# Side-chain edits at an antibody interface with a DUF1667 protein

The starting design was an antibody Fv modelled against a bacterial DUF1667 domain-containing protein. Its heavy chain lay across strand residues and reached a helix, while its light chain met two loops.

Target sequence: MSTRELTCVVCPGGCTIVVDVDNDETPVVTRIQGNNCPRGEAWARQEVENPMRTIASSVPVRGGDFPLVSVRTRRPIPLTKIREVMEEIRTLSLEAPVEIGSVVLASPAGCDTEVVATRRVKAAAPCAGA

Starting design: VH: QVQLQESGPGLVKPSETLSLTCTVSGFDILFSGLHWVRQAPGKGLEWLGVIISAGIAYYNTPFTSRLTISVDTSKNQFSLKLSSVTAADTAVYYCARSDDDAFDHWGQGTLVTVSS VL: EIVLTQSPDFQSVTPKEKVTITCRASQSVDSYLHWYQQKPDQSPKLLIKHATELQSGIPSRFSGSGSGTDFTLTINSLEAEDAATYYCQQTEEAPLTFGQGTKLEIK

The two are predicted to dock like this:
């Protein structure tokens, strides 16, 4: 049995939520208090039992008018998968053009989401002797 | 909290190599664009180049023959080497992180003076 | 390479006034334009990204507008602490470039 304190991020109020869990390894929430609404309770349970994160990174682009592109997971992924997803992203090297929203990884680390580009990178114009 | 800190000699002789290190904390250096920017005294900002964790670097055109940017992920550091310096290279040197293109965190800057 | 031209180079302003700084790009940068504030002896600080997105912790008196080639940074009610040099930056294409800067001073 242990107790965790969280600051709710669901609304601007930033409620302090106290969560009791049955163990630290595979926590199952036994009590939640301090939330001001059902959304805060649901969020706190999710955060303790199966924390999820959206991750973002920069990836190199060859042949583009910009040398890198930002990418992110379209949906949050389990905290336990972050390192594996980041290792897959680290191996990426894209060819211009890159369109905003294009999928660069379809199921990173087996997660139910994609990694997508968050900006456009146009192909560089050929340099004619200049 | 994200922090970047430049370090290196403040005085470099002409024709020698300027060498700076940026130490970062509060984020994983592996996943950000890592930039060097300089500002000559009383002048504007000049982008020098960028590196990402795979060691792939892109340099501003005037510096391609003199500039090397490198990264050491085990130390959470990235570095700048600018060879064959002249008085025109006297500037405050900043390291910066890009997130979604914009430079959202900057080091405090370090003045490097090129003088005999 | 994309040249960013700011206007004015310098402006002396009274507190509480509305201040407008412009940045014009030599070719379209779409919305990949950002604004920075630099106080004396300090590093630049990001104010606005992608032309219009106010950064967390930046006072709401700051706003940005524009796209393509013409961009504006607005300070709706100037405070004494806003005395600084302001830079626009484009990240549409390498090399990344900054405007020449606009210095604001308090009268």
């Amino acid at each position: 049995m242990s107790t965790r304190e969280l600051t709710c991020v669901v609304c601007p109020g930033g409620c302090t939520i106290v969560v009791d869990v049955d163990n630290d390894e595979t926590p199952v929430v036994t009590r939640i208090q301090g939330n001001n609404c059902p959304r805060g309770e649901a969020w706190a349970r999710q955060e303790v039992e199966n924390p999820m994160r959206t991750i973002a990174s920069s990836v190199p682009v060859r042949g583009g008018d910009f040398p890198l592109v930002s990418v992110r997971t379209r949906r949050p992924i389990p905290l336990t998968k972050i390192r594996e997803v980041m290792e897959e992203i680290r191996t990426l090297s894209l060819e211009a053009p890159v369109e905003i929203g294009s999928v660069v990884l379809a199921s990173p680390a087996g997660c139910d989401t994609e990694v997508v580009a968050t900006r456009r990178v146009k192909a560089a114009a050929p340099c004619a002797g200049a | 909290q994200v922090q970047l800190q430049e370090s290196g000699p403040g005085l470099v002789k002409p024709s020698e190599t300027l060498s700076l290190t940026c130490t970062v904390s509060g984020f994983d250096i592996l996943f950000s664009g890592l930039h060097w920017v300089r500002q000559a005294p009383g002048k504007g900002l000049e982008w020098l180049g960028v590196i990402i964790s795979a060691g792939i670097a892109y340099y501003n055109t005037p510096f391609t023959s003199r500039l090397t940017i490198s990264v050491d992920t085990s130390k959470n550091q990235f570095s700048l080497k600018l060879s064959s310096v002249t008085a025109a290279d006297t500037a405050v040197y900043y390291c910066a992180r890009s997130d979604d293109d914009a430079f959202d965190h900057w080091g405090q800057g370090t003045l490097v003076t090129v003088s005999s | 390479e994309i040249v960013l031209t700011q206007s004015p180079d310098f402006q002396s302003v009274t507190p509480k006034e509305k201040v407008t700084i412009t940045c014009r790009a030599s070719q379209s940068v779409d919305s990949y334009l950002h604004w920075y504030q630099q106080k004396p002896d300090q590093s630049p600080k990001l104010l606005i990204k992608h032309a219009t997105e106010l950064q967390s912790g930046i006072p709401s008196r700051f706003s940005g507008s524009g796209s393509g080639t013409d961009f504006t940074l607005t300070i709706n009610s100037l405070e004494a602490e806003d005395a600084a040099t302001y830079y626009c930056q484009q990240t549409e294409e390498a090399p990344l470039t900054f405007g020449q800067g606009t210095k604001l001073e308090i009268k």

All structures and effects described here came from computation, not from experiment. Numbering is sequential along each chain; binder residues are marked heavy or light, and unmarked residues are the target's.

Heavy Phe31 rested on Ser57 and Met86, heavy Ile52 and heavy Ile56 on Pro60, and light Thr91 and light Leu96 on Phe66. Acidic side chains from both chains paired with the basic loop of Arg119, Arg120 and Lys122. This design was the first lead.

## Heavy Ile31, heavy Ser100 and light Thr32

The first variant had isoleucine in place of heavy Phe31, serine in place of heavy Asp100, which grazed Ser70, and threonine in place of light Tyr32, which held Arg119 and Arg120. It was a comparable predicted binder and was not kept. The pose shifted, and new contacts with Arg90 and Phe66 perhaps offset losses at Pro60 and Arg119.

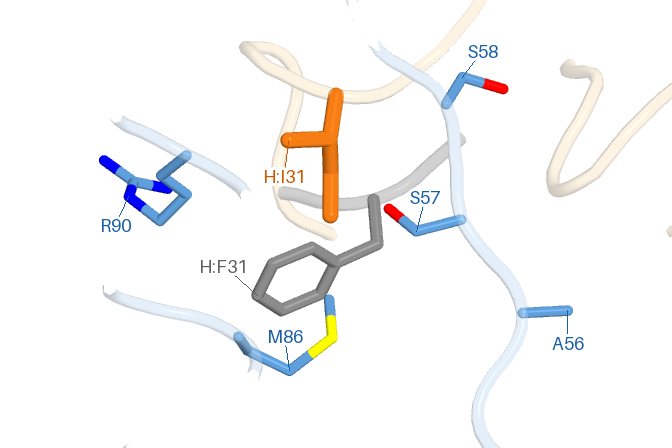
Isoleucine (orange) in place of heavy Phe31 (gray), with target Ser57, Met86 and Arg90 in blue. Here and below, any dashes link polar atoms that lie close in one sampled model; only those that persist from model to model count as bonds in the text.

## Heavy Glu32 and heavy Trp58

Glutamate went in place of heavy Ser32, which brushed Ser58, and tryptophan in place of heavy Tyr58, which lay against Pro67. Predicted binding hardly changed, and the start remained the lead. The glutamate found no lasting partner, while the new ring still covered Pro67.

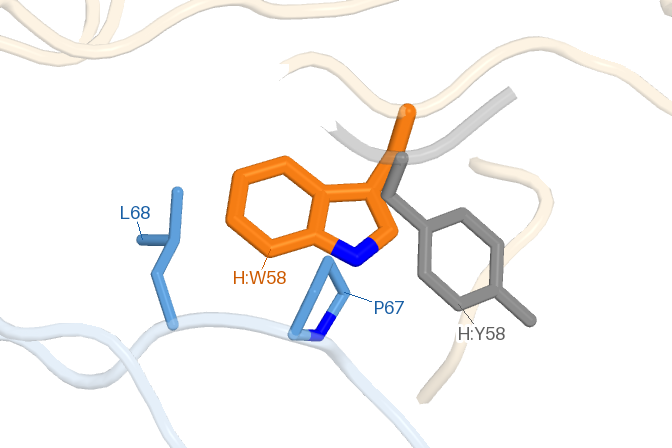
Tryptophan in place of heavy Tyr58, beside Pro67 and Leu68.

## Heavy Trp52, heavy Phe53 and light Phe32

Tryptophan in place of heavy Ile52, on Pro60, came with phenylalanine in place of both heavy Ser53, which lacked a steady partner, and light Tyr32, which hydrogen-bonded to the Arg120 backbone. This was a far poorer predicted binder. It could not be placed reliably, so crowding near Pro60 was only a possible cause.

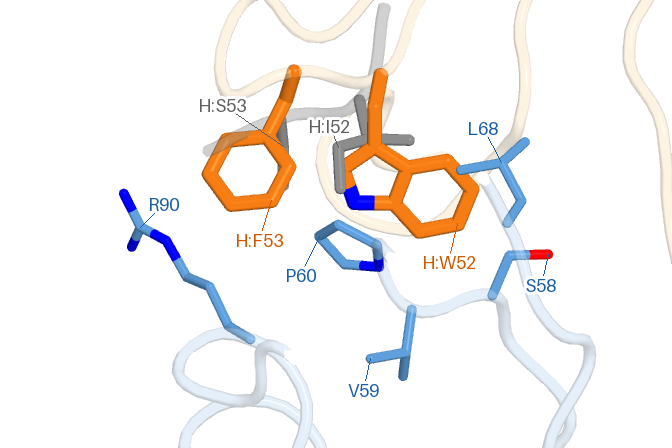
Heavy Trp52 and heavy Phe53, near Ser58, Pro60 and Leu68.

## Light Arg92

Arginine in place of light Glu92 reversed a charge that sat near Asp65 and paired with Arg119, Arg120 and Lys122. The variant was neither a better nor a poorer predicted binder, and was set aside. A new salt bridge to Asp65 may have compensated for the lost pairings.

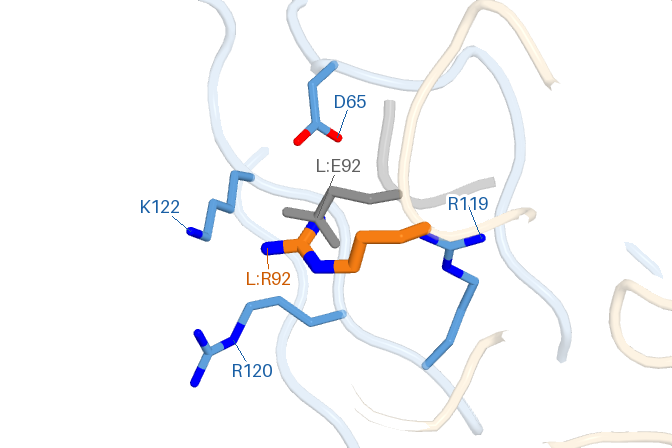
Arginine in place of light Glu92, among Asp65, Arg119 and Lys122.

## Heavy Met31, light Arg93 and light Tyr94

Methionine stood in place of heavy Phe31, on Ser57 and Met86, with arginine in place of light Glu93 and tyrosine in place of light Ala94, both neighbours of Asp65. A much poorer predicted binder resulted. Its position was too uncertain for any one edit to be blamed.

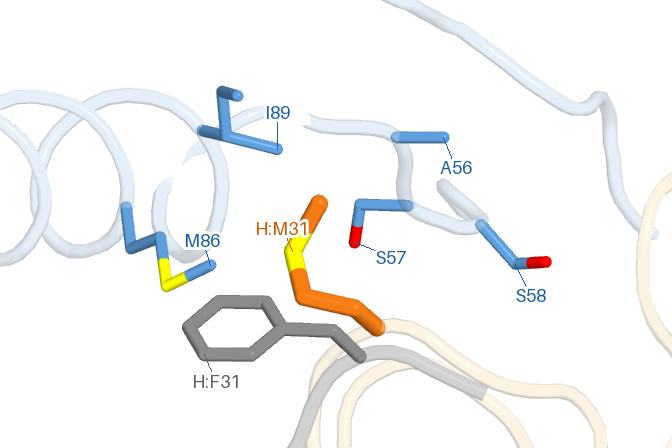
Heavy Met31 overlaid on the earlier pose, near Ser57 and Met86.

## Light Tyr93

Tyrosine in place of light Glu93 removed an acid lying against the like-charged Asp65. The variant was a poorer predicted binder, with no dependable pose. Possibly the bulky ring cost more than the relief of repulsion gained.

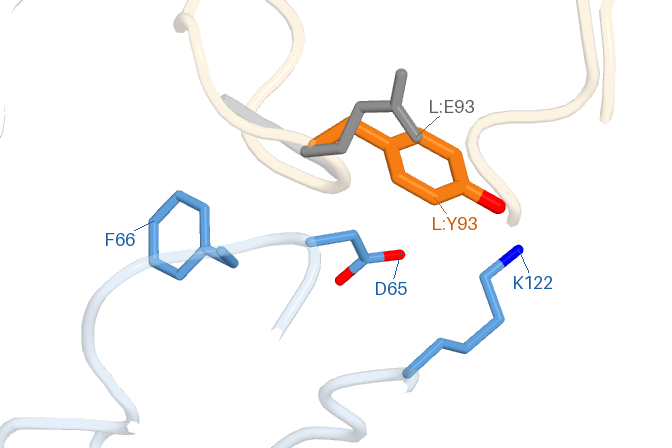
Light Tyr93 overlaid on the earlier pose, near Asp65 and Phe66.

## Heavy Pro52, light Glu30 and light Asp92

This variant put proline in place of heavy Ile52, on Pro60, glutamate in place of light Asp30, paired with Arg120, and aspartate in place of light Glu92, at the basic loop. It was about as good a predicted binder as the current lead, which stayed. The proline met Leu68 and the glutamate still paired with Arg120, while the aspartate kept a salt bridge only to Lys122.

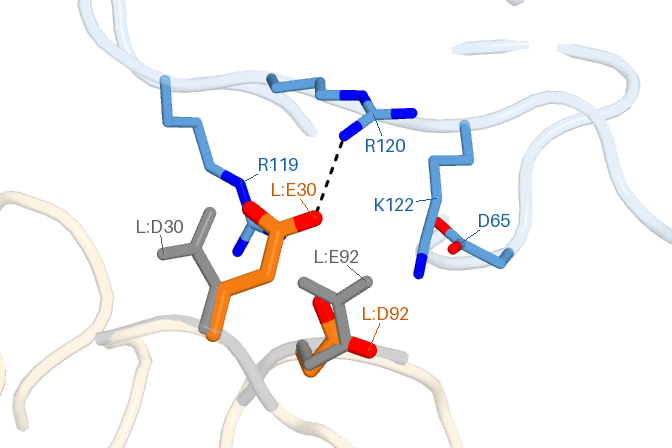
Light Asp92 and light Glu30, with Asp65, Arg119, Arg120 and Lys122.

## Light Ile96

Isoleucine in place of light Leu96 moved a methyl branch beside Phe66. This was a better predicted binder and became the current lead. The partner was still Phe66, so the contacts did not explain the gain; a snugger fit against the ring was plausible.

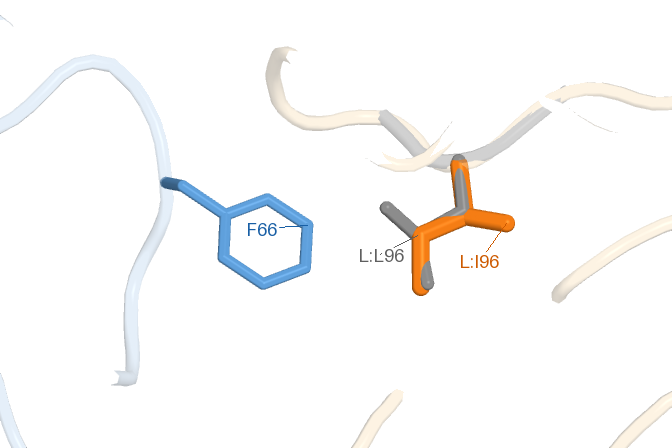
Isoleucine in place of light Leu96, against Phe66.

## Heavy Leu58, heavy Val101 and light Val91

Leucine went in place of heavy Tyr58, on Pro67, and valine in place of both heavy Asp101, paired with Arg119, and light Thr91, on Phe66. The combination made a poorer predicted binder. Heavy Val101 formed no salt bridge, light Val91 left Phe66, and heavy Phe31 lost its backbone hydrogen bonds. These losses probably outweighed new contacts elsewhere.

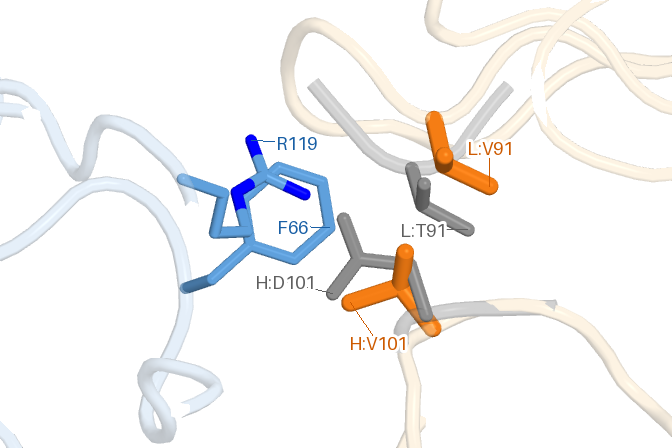
Heavy Val101 and light Val91, with Phe66 and Arg119.

## Heavy Tyr32, heavy Val98 and light Trp30

Tyrosine in place of heavy Ser32 and valine in place of heavy Ser98 enlarged two residues that skimmed Ser58, while tryptophan in place of light Asp30 removed a partner of Arg120. The variant was a far poorer predicted binder, without a trustworthy pose. Added bulk and lost charge were both possible causes.

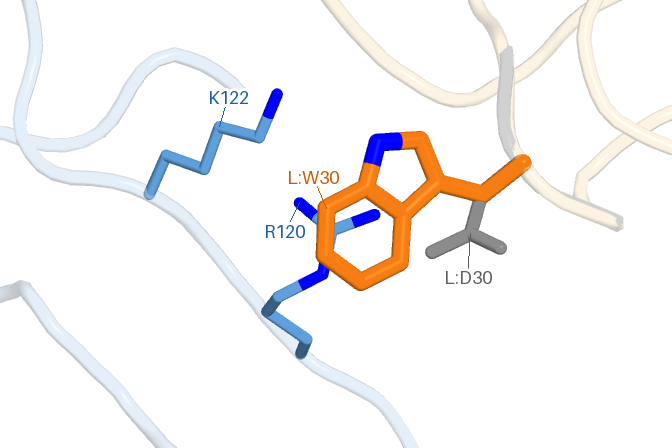
Light Trp30 overlaid on the earlier pose, near Arg120 and Lys122.

## Heavy Asn53, heavy Asn56 and light Asp92

Asparagine stood in place of both heavy Ser53, which grazed Pro60, and heavy Ile56, which rested on it. Aspartate went in place of light Glu92, between Asp65 and the basic loop. A better predicted binder emerged, and all three edits were carried forward. The shorter acid kept salt bridges to Arg120 and Lys122 while clearing Asp65, and both asparagines stayed by Pro60. Reduced repulsion may have helped, but no edit was isolated.

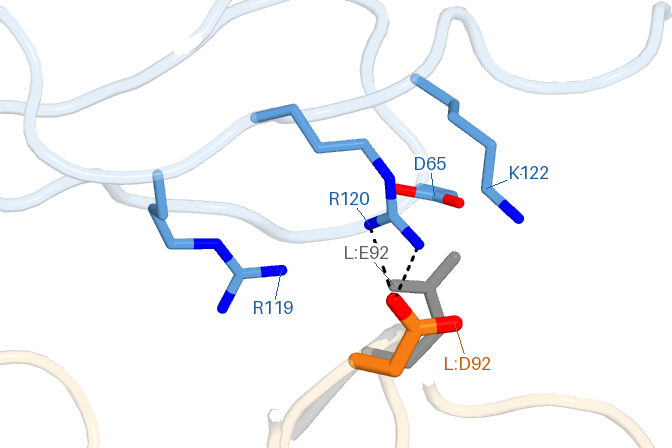
Aspartate in place of light Glu92, among Asp65, Arg120 and Lys122.

## Light Leu96

Leucine in place of light Ile96 restored the original neighbour of Phe66. The reversal gave a poorer predicted binder, so isoleucine stayed. Leucine still touched the ring, again suggesting that shape mattered.

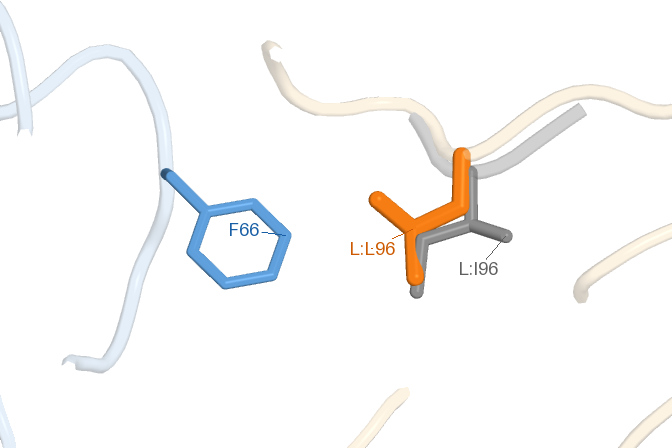
Leucine in place of light Ile96, against Phe66.

## Light Ser93

Serine in place of light Glu93 took away the charge beside Asp65. As a predicted binder the variant matched the current lead, without replacing it. Serine still touched Asp65, but light Asp92 now lay near that acid, perhaps exchanging one repulsion for another.

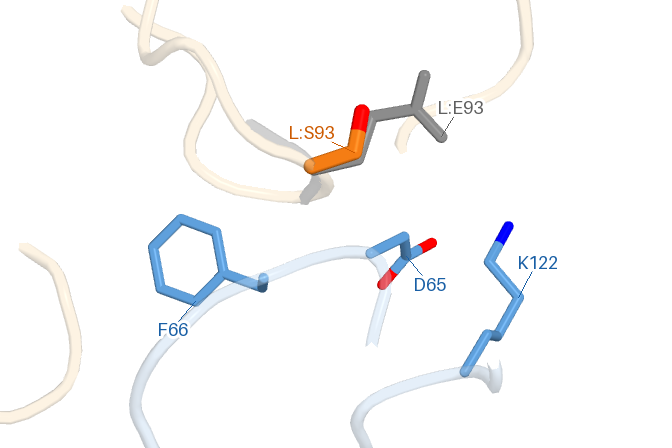
Serine in place of light Glu93, near Asp65 and Phe66.

## Heavy Asp30 and heavy Val33

Aspartate went in place of heavy Leu30, which leaned on Arg90, and valine in place of heavy Gly33, which scarcely reached Ser58 and Leu68. The pair made a better predicted binder, now the current lead. The aspartate formed a salt bridge and a backbone hydrogen bond with Arg90, the valine met Leu68, and heavy Asp28 paired with Arg83, although heavy Phe31 lost its backbone hydrogen bonds. Either edit, or both, could have supplied the gain.

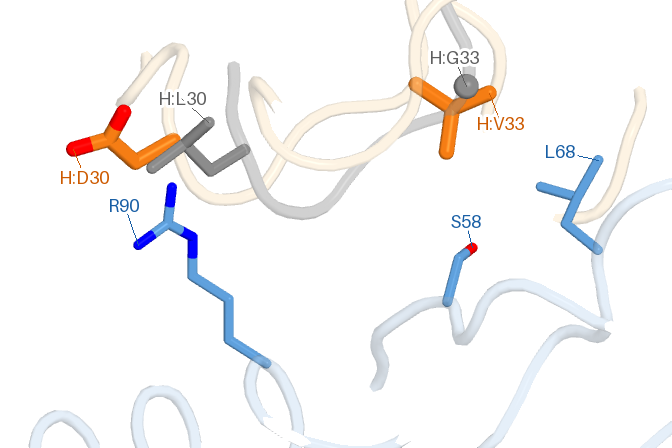
Heavy Asp30 and heavy Val33, with Ser58, Leu68 and Arg90.

## Heavy Trp28 and heavy Tyr53

Tryptophan in place of heavy Asp28, the partner of Arg83, accompanied tyrosine in place of heavy Asn53, which hydrogen-bonded to Ser58 and Arg90. This variant was a poorer predicted binder. The tryptophan reached Ile82 and the tyrosine added Ser57 and Pro60, but the extra contact apparently did not repay the lost salt bridge or the cost of fitting two rings.

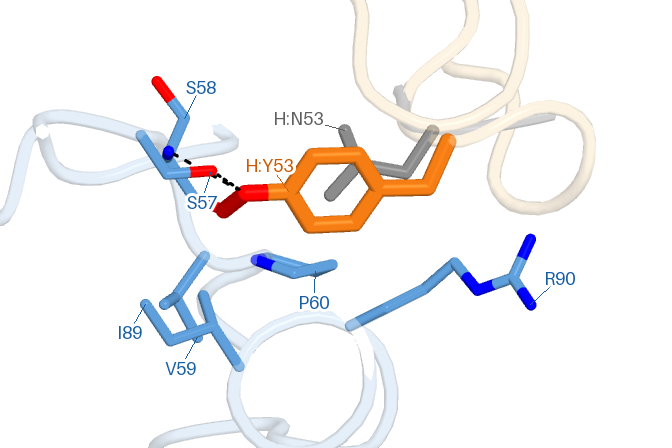
Tyrosine in place of heavy Asn53, near Ser57, Ser58, Pro60 and Arg90.

## Light Gln93

Glutamine in place of light Glu93 offered Asp65 a neutral neighbour of similar size. Predicted binding stayed level, and the edit was dropped. As with serine, the contact persisted and light Asp92 came close to Asp65, possibly cancelling any benefit.

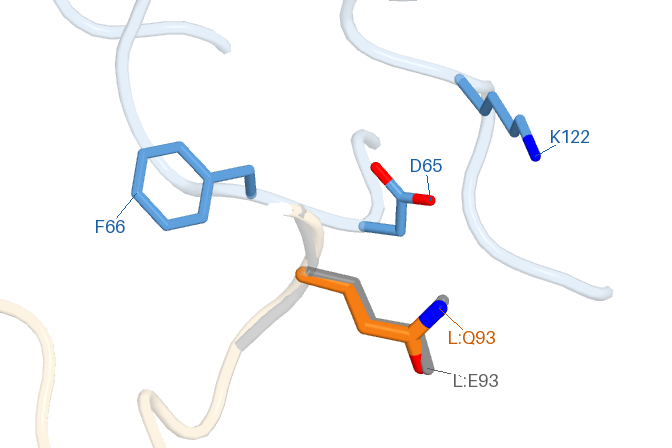
Glutamine in place of light Glu93, near Asp65 and Phe66.

## Heavy Lys30

Lysine in place of heavy Asp30 reversed the charge paired with Arg90. The result was a similar predicted binder, and the current lead stood. Lysine kept the packing and backbone hydrogen bond to Arg90 and paired with Glu87, which may have balanced repulsion from Arg83 and Arg90.

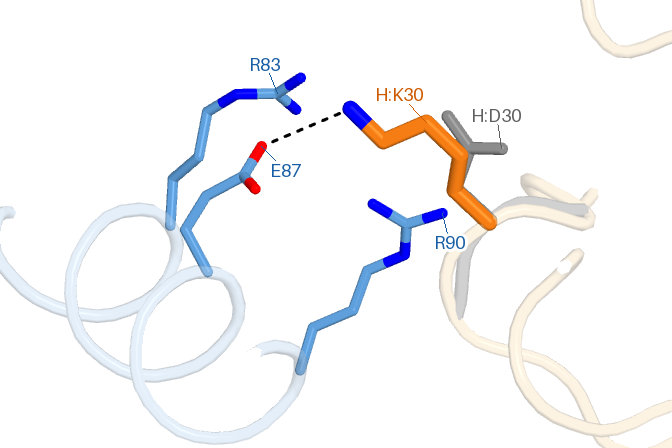
Lysine in place of heavy Asp30, with Arg83, Glu87 and Arg90.

## What the target asked of a binder

The best design carried heavy Asp30, heavy Val33, heavy Asn53, heavy Asn56, light Asp92 and light Ile96. It was a far better predicted binder than the start, with a confidently modelled interface.

Final design: VH: QVQLQESGPGLVKPSETLSLTCTVSGFDIDFSVLHWVRQAPGKGLEWLGVIINAGNAYYNTPFTSRLTISVDTSKNQFSLKLSSVTAADTAVYYCARSDDDAFDHWGQGTLVTVSS VL: EIVLTQSPDFQSVTPKEKVTITCRASQSVDSYLHWYQQKPDQSPKLLIKHATELQSGIPSRFSGSGSGTDFTLTINSLEAEDAATYYCQQTDEAPITFGQGTKLEIK

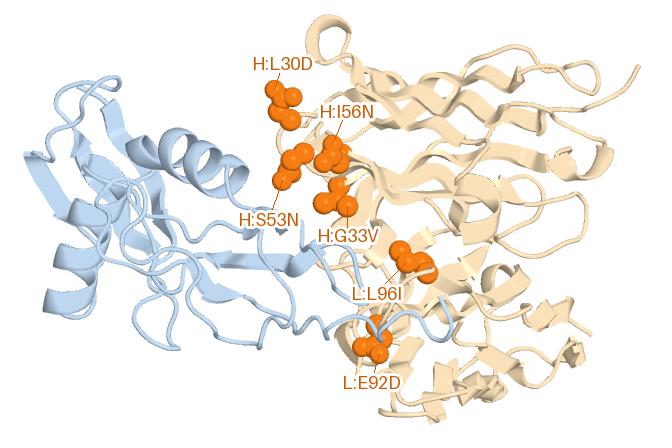
The final complex, with the target pale blue, the binder pale orange and the changed side chains as orange spheres.

The predictions favored compact hydrophobic side chains over Pro60, Phe66 and Leu68: light Ile96, the one gain traced to a single edit, alongside heavy Ile52 and heavy Val33. Either tyrosine or tryptophan at heavy position 58 covered Pro67.

Around that patch, the favored design met basic residues with acids. Heavy Asp101, light Asp30 and light Asp92 faced the basic loop, supported by light Tyr32. Heavy Asp28 and heavy Asp30 faced the helical Arg83 and Arg90, with heavy Phe31 against the helix and the small, polar heavy Asn53 linking Ser58 and Arg90. Charge could be reversed at light position 92 and heavy position 30, where a target acid offered another partner, and neutralizing light Glu93 brought no gain.

The predictions disfavored leucine at light position 96, tyrosine at light position 93, and combinations that put large rings at heavy positions 52 or 53 or traded salt-bridging aspartates for hydrophobic residues.